Side-chain replacements in a minibinder designed against riboflavin synthase

The target was bacterial riboflavin synthase, with the sequence: MFTGIVQGTAKVVSIDDKPNFRTHVVELPAHMLEGLETGASVANNGCCLTVTEINGARISFDLMKETLRITNLGDIQVGDEVNVERAAKFSDEIGGI

The starting design was an 85-residue minibinder, with the sequence: SKKKLRRALYPIVNQIFDNLDYSEEERAQLLKRFKPKIKYLVKKGIKKEDAERVVEMLFNMAGGDDPYDEEIKEEAVDMLYDVVQ

In silico complex, binder last:
């Protein structure tokens, strides 16, 4: 997924189910917040998700229904912890296979 | 060429949806959820060497995991190639 990674664990602090997607809000550890932008990719339990909103340490992700079906993220509840990873730089985020 | 890239990325996401079982109304709503990624990619810029990986990332975001998507993926890569450096 990423090379030159920054990693940690994050607690899921809210889940909002909508007809066609679900929003997870997770609390990222402080060392992962520097330089994080909306639109960037952060892996949650190995699944690359897109940051849709940043509110301090609380980061929002929208999960499409197919993602929920084929990953363990569909089973996540508020209070659970997920593994989180992000690339240190954009070139690693896109080109790091 | 940021304007051209933005104008290409939405149709590319729409083509990725072609093999998924979403209604036109669902696709329109879901395309709005791609806006943060599209803005981010436009801001950062995409190189030709990364075009295939970007298309794969967008495909994965839309939930595509089926080899039947290969033809749509190739068309999307070609469209992105036309607008990037």
């Amino acid at each position: 997924m990423f090379t030159g990674i920054v990693q940690g664990t994050a607690k899921v602090v809210s889940i909002d189910d909508k007809p066609n997607f679900r929003t997870h809000v997770v609390e990222l550890p402080a060392h992962m917040l520097e330089g994080l932008e909306t639109g960037a990719s952060v892996a949650n339990n190995g699944c690359c998700l897109t940051v849709t909103e940043i509110n301090g340490a609380r980061i929002s992700f929208d999960l499409m229904k197919e993602t929920l079906r084929i990953t363990n993220l569909g089973d996540i509840q508020v209070g659970d912890e997920v593994n989180v990873e992000r690339a240190a730089k954009f070139s690693d985020e896109i080109g790091g296979i | 060429s940021k304007k051209k890239l933005r104008r290409a990325l939405y149709p590319i996401v729409n083509q990725i949806f072609d093999n998924l079982d979403y209604s036109e109304e669902e696709r329109a709503q879901l395309l709005k959820r791609f806006k943060p990624k599209i803005k981010y990619l436009v801001k950062k810029g995409i190189k030709k060497e990364d075009a295939e990986r970007v298309v794969e990332m967008l495909f994965n975001m839309a939930g595509g995991d089926d080899p039947y998507d290969e033809e749509i993926k190739e068309e999307a890569v070609d469209m992105l190639y036309d607008v990037v450096q």

All structures were modelled, and whether a replacement strengthened, weakened or preserved binding was decided by computation rather than measurement.

The first variant combined G to A at position 64 with D to S at position 65, and was predicted to weaken binding greatly. In this binder loop, G64 had made no stable contact, while D65 lay near the like charge of target E66. The variant could not be placed reliably on the target. Removing a repulsion should help, so the loop may have needed the backbone freedom of glycine.

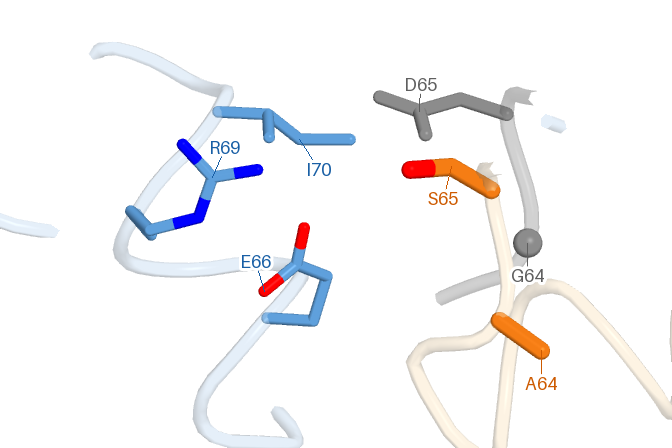
G to A at position 64 and D to S at position 65 near target E66, R69 and I70, with old side chains in gray, new ones in orange and target residues in blue. Dashes in these pictures mark polar contacts in a single prediction; a bond that most other predictions lack is treated as absent in the text.

Replacing P to R at position 36 and Y to E at position 40 brought a large predicted weakening. On the binder's second helix, P36 had rested on target T52, while Y40 lay against target E37, G39, A40 and F90 and both touched and hydrogen-bonded to E93. No dependable binding mode emerged. Glutamate would exchange a broad ring for a negative charge between two acidic residues, although the bulky arginine may also have contributed.

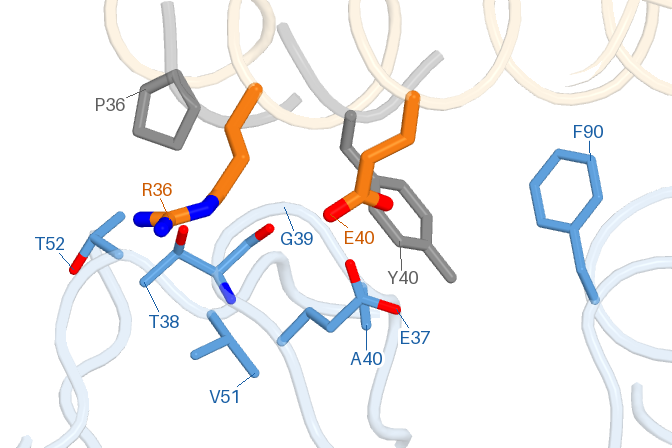
P to R at position 36 and Y to E at position 40, overlaid on the earlier pose, with target E37, G39, A40, T52 and F90.

A variant with Y to D at position 22 and L to D at position 30 was predicted to bind much more weakly. The binder's loop residue Y22 had only grazed target M64, K65 and E66, whereas L30, on the second helix, sat against target N20 and M64. The variant's position was uncertain, plausibly because aspartate is costly to bury where leucine had covered a methionine.

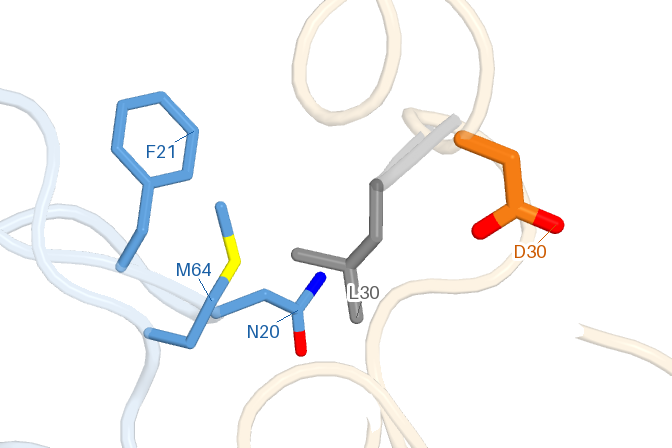
L to D at position 30, overlaid on the earlier pose, with target N20, F21 and M64.

Together, D to S at position 65 and Y to R at position 81 were predicted to strengthen binding. Serine removed the negative charge near target E66 without forming a lasting contact, and position 81, on the binder's fourth helix, had none before or after. Relief of repulsion was the simplest explanation, though not an isolated one, and the result pointed to A64 as the first variant's likely liability. Both replacements were carried forward into a new baseline, the design against which further variants were compared.

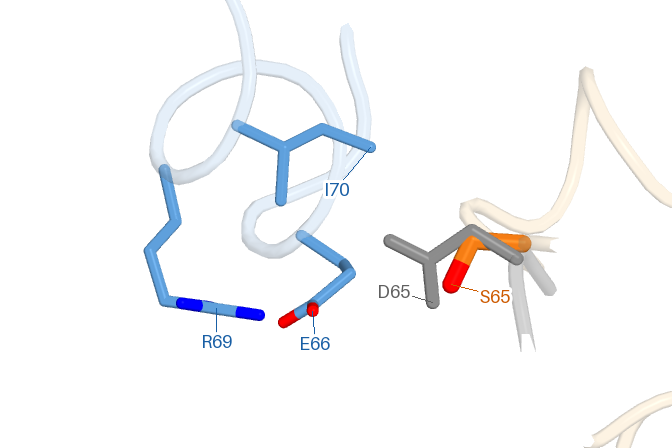
D to S at position 65, with target E66, R69 and I70.

With K to I at position 43 and K to E at position 44, predicted binding weakened sharply. Both lysines, on the binder's second helix, had formed salt bridges with target E37, and K44 also leaned on target F90. The modelling found no convincing complex. Isoleucine cannot pair with a charge, and glutamate would probably turn attraction into repulsion.

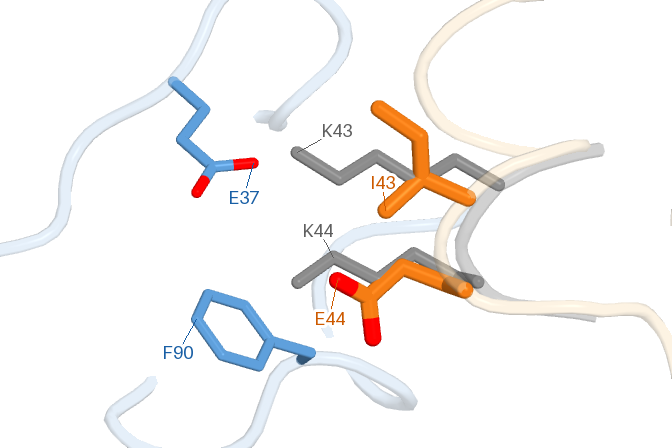
K to I at position 43 and K to E at position 44, with target E37 and F90.

The pairing of D to E at position 50 and M to F at position 61 was predicted to weaken binding severely. On the binder's third helix, D50 had contacted target I94 and M61 had contacted target T50. The variant had no well-defined placement. A rigid ring may not have fitted where flexible methionine did, but the longer acid could not be excluded as a cause.

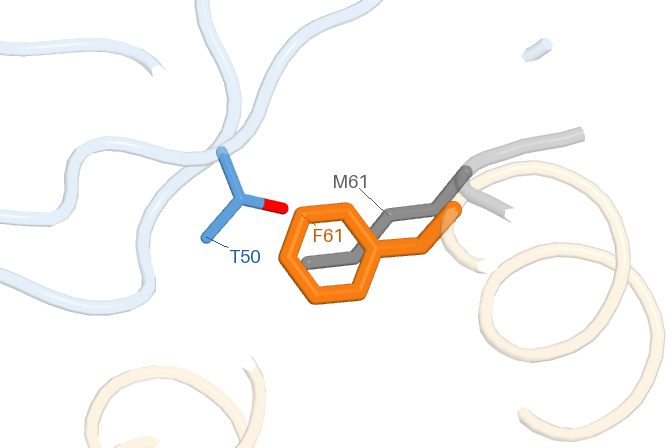
M to F at position 61, with target T50.

Introducing K to Q at position 37 and Y to N at position 40 left predicted binding far weaker. Binder K37 had hydrogen-bonded to target S41 and the backbone of G39 while lying across T50. The variant's orientation on the target was unresolved. Both amides can form hydrogen bonds, but glutamine probably lacked the reach and charge of lysine, and asparagine the surface of tyrosine.

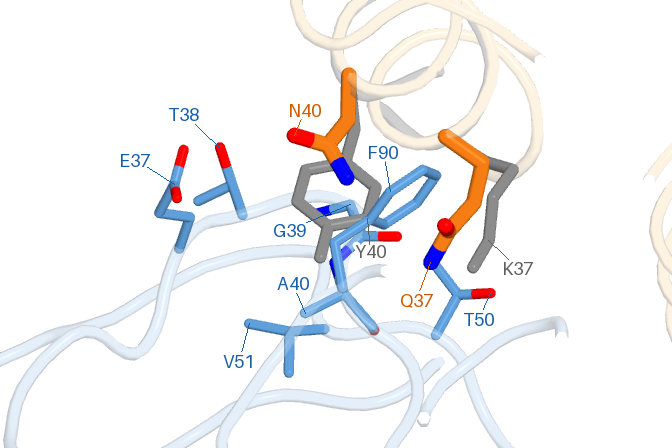
K to Q at position 37 and Y to N at position 40, overlaid on the earlier pose, with target E37, G39, A40, T50 and F90.

A large weakening was predicted for Y to H at position 40 with D to I at position 50, and no trustworthy pose was obtained. Histidine kept a ring, but perhaps one too small to cover target F90 and reach E93 as tyrosine had. Isoleucine might have suited the neighbouring target I94, yet any benefit was hidden in the pair.

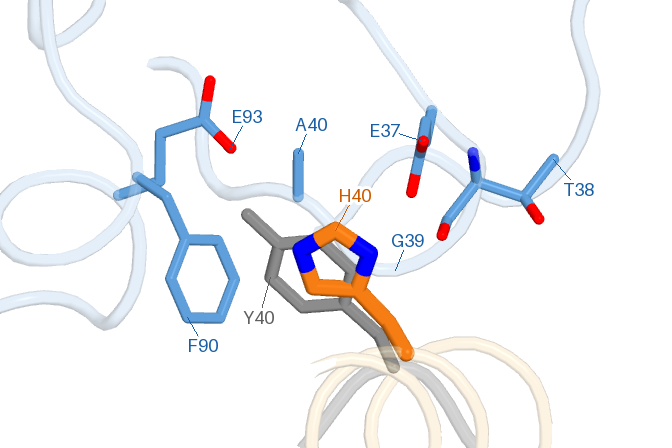
Y to H at position 40, with target E37, G39, A40, F90 and E93.

The variant carrying K to A at position 44 and G to Y at position 45 was predicted to weaken binding. Alanine still touched target F90 but gave up the salt bridge to E37. In the adjoining binder loop, G45 had brushed target F90, whereas tyrosine found no partner. Binder L41 also left that ring, and a new hydrogen bond from binder R53 to the backbone of target E93 apparently did not compensate.

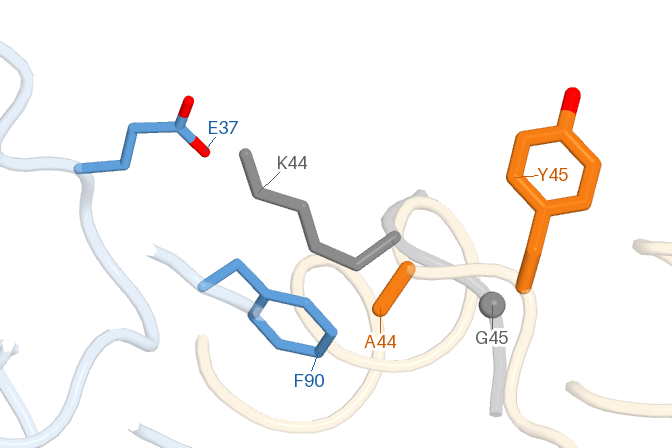
K to A at position 44 and G to Y at position 45, with target E37 and F90.

The combination of N to E at position 60 and E to K at position 74 left predicted binding essentially unchanged. On the binder's third helix, N60 had skimmed target T67, and glutamate added only a faint contact with target C48. Position 74, on the fourth helix, engaged the target with neither charge. Both sites appeared peripheral, and the baseline was retained.

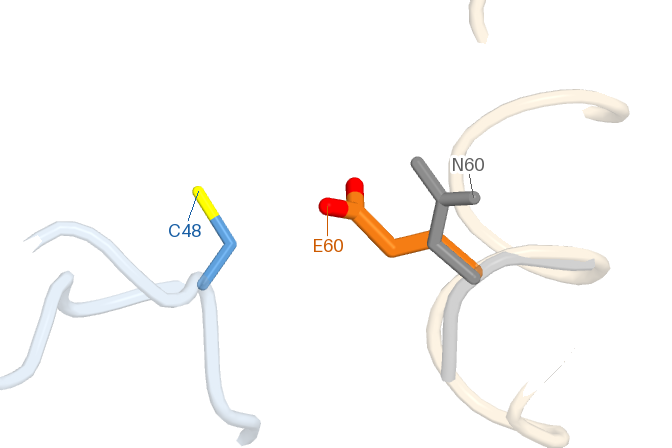
N to E at position 60, with target C48.

For E to D at position 26 with L to A at position 30, the prediction was much weaker binding. Aspartate preserved the second helix's salt bridge to target K65. Binder L30, however, had covered target N20, F21 and M64, while alanine scarcely reached M64. Binder R33 settled against that methionine, and binder Q29 lost its hydrogen bond to target N20. Lost hydrophobic cover was the likeliest cause.

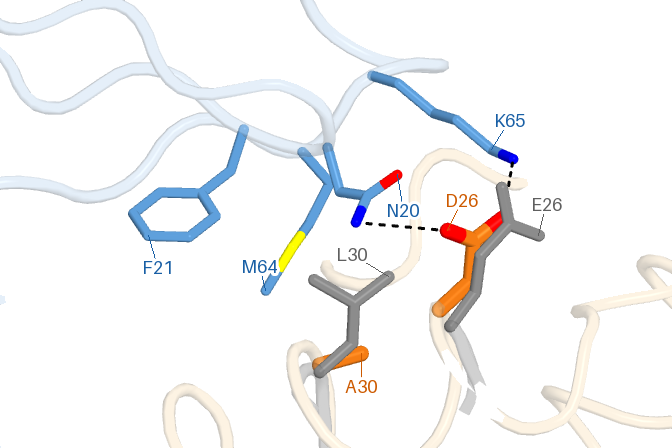
E to D at position 26 and L to A at position 30, with target N20, F21, M64 and K65.

Combining E to D at position 26 with G to W at position 45 was predicted to weaken binding. Here the binder's aspartate abandoned target K65 to hydrogen-bond with N20, while binder Q29 lost its own bond to that residue. Tryptophan gained no stable contact, although binder M57 picked up target E93. This loss was smaller than the preceding one, consistent with A30 having added a penalty there.

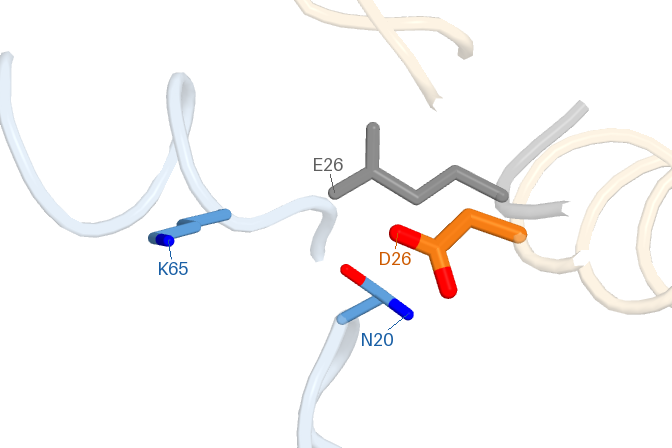
E to D at position 26, with target N20 and K65.

The replacements Q to M at position 29 and N to Q at position 60 were predicted to strengthen binding. On the binder's second helix, methionine traded a hydrogen bond with target N20 for packing against F21, an aromatic ring well suited to its nonpolar chain. Binder Q60 only skirted target C47, C48 and T67. Elsewhere, binder S65 now touched and hydrogen-bonded to target E66, and binder L30 left target N20. The new contacts plausibly explained the gain, though neither replacement was tested alone, and both entered the baseline.

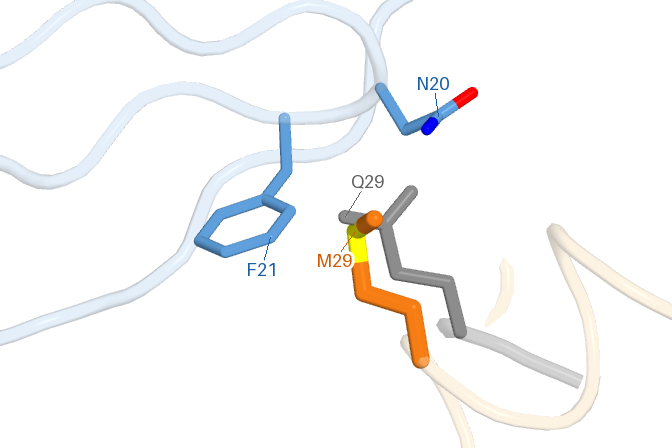
Q to M at position 29, with target N20 and F21.

Predicted binding weakened with R to D at position 33 and P to I at position 36. Binder R33 had lain on target F21 and formed a salt bridge with D62, whereas aspartate set a like charge against D62. Isoleucine kept target T52 and added T38. Binder K32 took over the salt bridge and binder E25 reached target F21, which may have limited the damage.

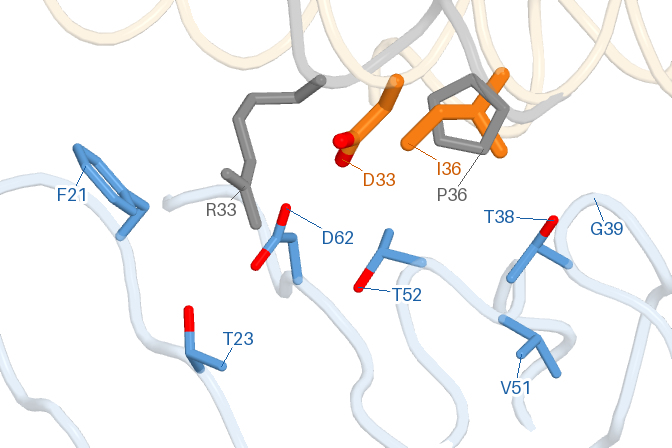
R to D at position 33 and P to I at position 36, with target F21, T38, T52 and D62.

A variant bearing M to E at position 57 and G to K at position 64 was predicted to weaken binding substantially. On the binder's third helix, M57 had packed against target I94, and glutamate instead hydrogen-bonded to target S41. The new lysine had no stable partner. Binder Y40 lost its packing with target E93, L41 its contact with target F90, and S65 its bond to target E66, suggesting a widespread disturbance.

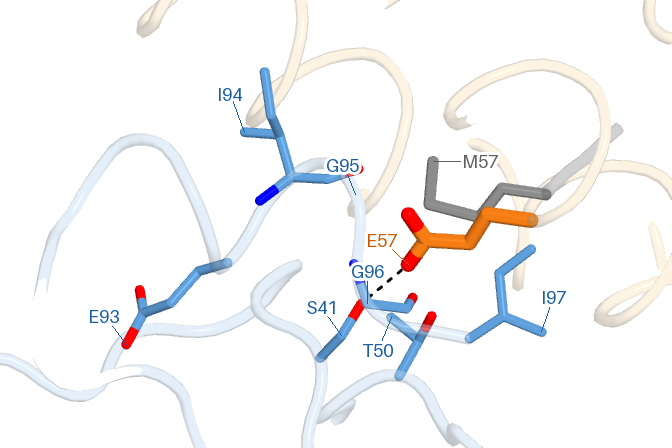
M to E at position 57, with target S41, T50, E93, I94 and I97.

When E to D at position 26 was joined by P to L at position 36, predicted binding became far weaker. Binder E26 had only grazed target N20 in this baseline, and aspartate hydrogen-bonded to it, while leucine retained target T52. However, binder R33 lost target F21 and D62, and binder M61 lost target T50. Replacing proline may have altered how the second helix was seated.

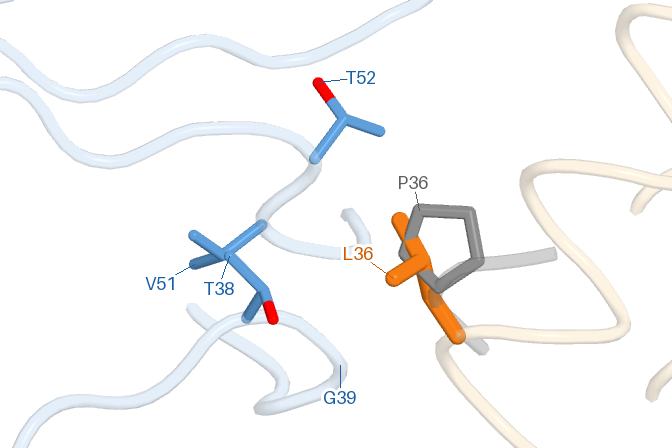
P to L at position 36, with target T38, G39, V51 and T52.

Likewise introduced as a pair, P to T at position 36 and G to N at position 63 were predicted to weaken binding greatly. Threonine contacted target T38 instead of T52, and asparagine lost the binder loop's light contacts with target M64, E66 and T67. Binder R33 left target F21 and exchanged its D62 salt bridge for a backbone hydrogen bond, and binder M61 again lost target T50. The recurrence suggested that proline helped to position these side chains.

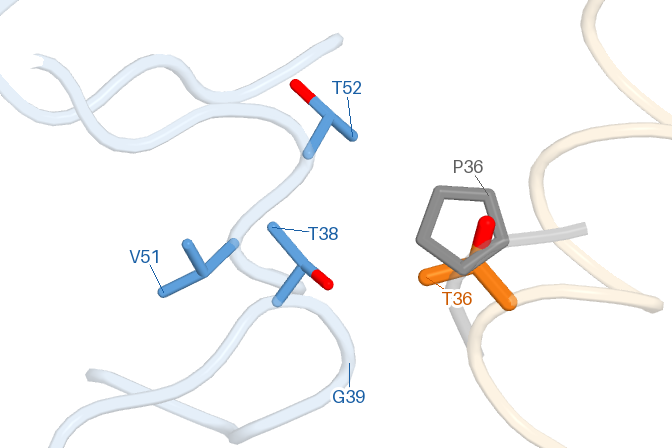
P to T at position 36, with target T38, G39, V51 and T52.

Much weaker binding was predicted for Y to F at position 22 with M to E at position 57. The binder's phenylalanine brushed target M64 just as tyrosine had. Glutamate again exchanged target I94 for a hydrogen bond to S41, and binder S65 lost its hold on target E66. The conservative ring replacement seemed the less likely cause.

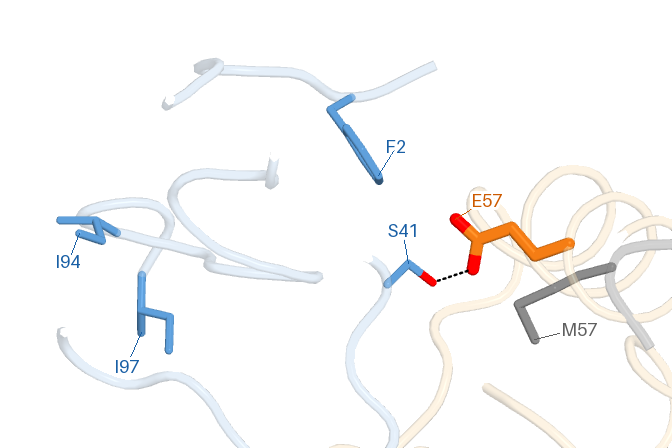
M to E at position 57, with target F2, S41, I94 and I97.

Pairing N to Y at position 19 with M to E at position 57 was predicted to weaken binding greatly. Position 19, on the binder's first helix, had no stable target contact in either form, while glutamate once more left target I94 for S41. Since the loss recurred with different partners, this hydrogen bond was probably a poor exchange for hydrophobic packing.

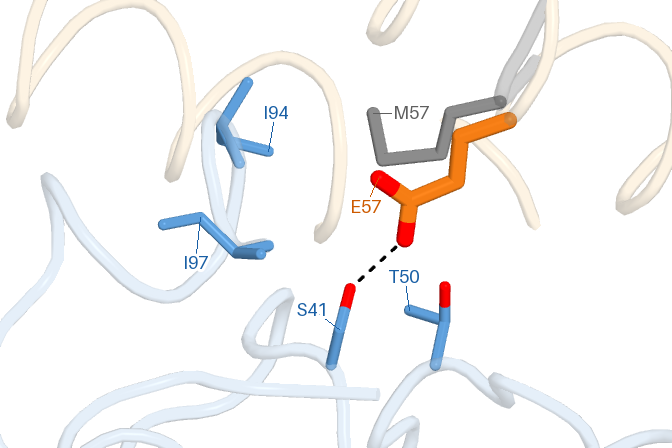
M to E at position 57, with target S41, T50, I94 and I97.

The best design overall carried Q to M at position 29, N to Q at position 60, D to S at position 65 and Y to R at position 81. It was predicted to bind far more strongly than the starting design, with a confidently modelled interface.

Its sequence was: SKKKLRRALYPIVNQIFDNLDYSEEERAMLLKRFKPKIKYLVKKGIKKEDAERVVEMLFQMAGGSDPYDEEIKEEAVDMLRDVVQ

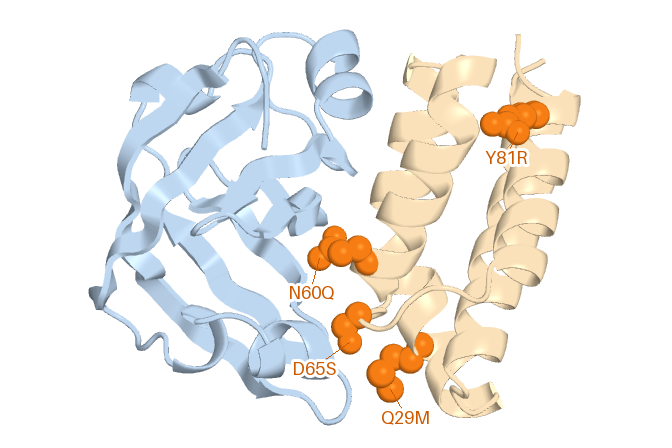
The whole final complex, with the target in pale blue, the binder in pale orange and side chains differing from the start as orange spheres.

Because replacements came in pairs, the preferences of individual positions remained inferences. The predictions favored an interface carried by the binder's second helix, with nonpolar M29 and L30 over target F21 and M64, compact P36 on target T52, and a large aromatic Y40 spanning target E37 to E93, with L41 beside target F90. They also favored long, positive side chains: R33 for target D62, K37 for target G39 and S41, and K43 and K44 for target E37. On the third helix, flexible methionines at positions 57 and 61 suited target I94 and T50, and a small, neutral S65 in the following loop suited target E66.

The predictions disfavored acidic side chains facing the target's acids, charged or shortened residues over its hydrophobic patches, bulky rings at binder positions 45 and 61, and replacement of binder P36 or the loop glycines G63 and G64. Above all, they favored keeping hydrophobic cover and complementary charge over trading either for a new hydrogen bond.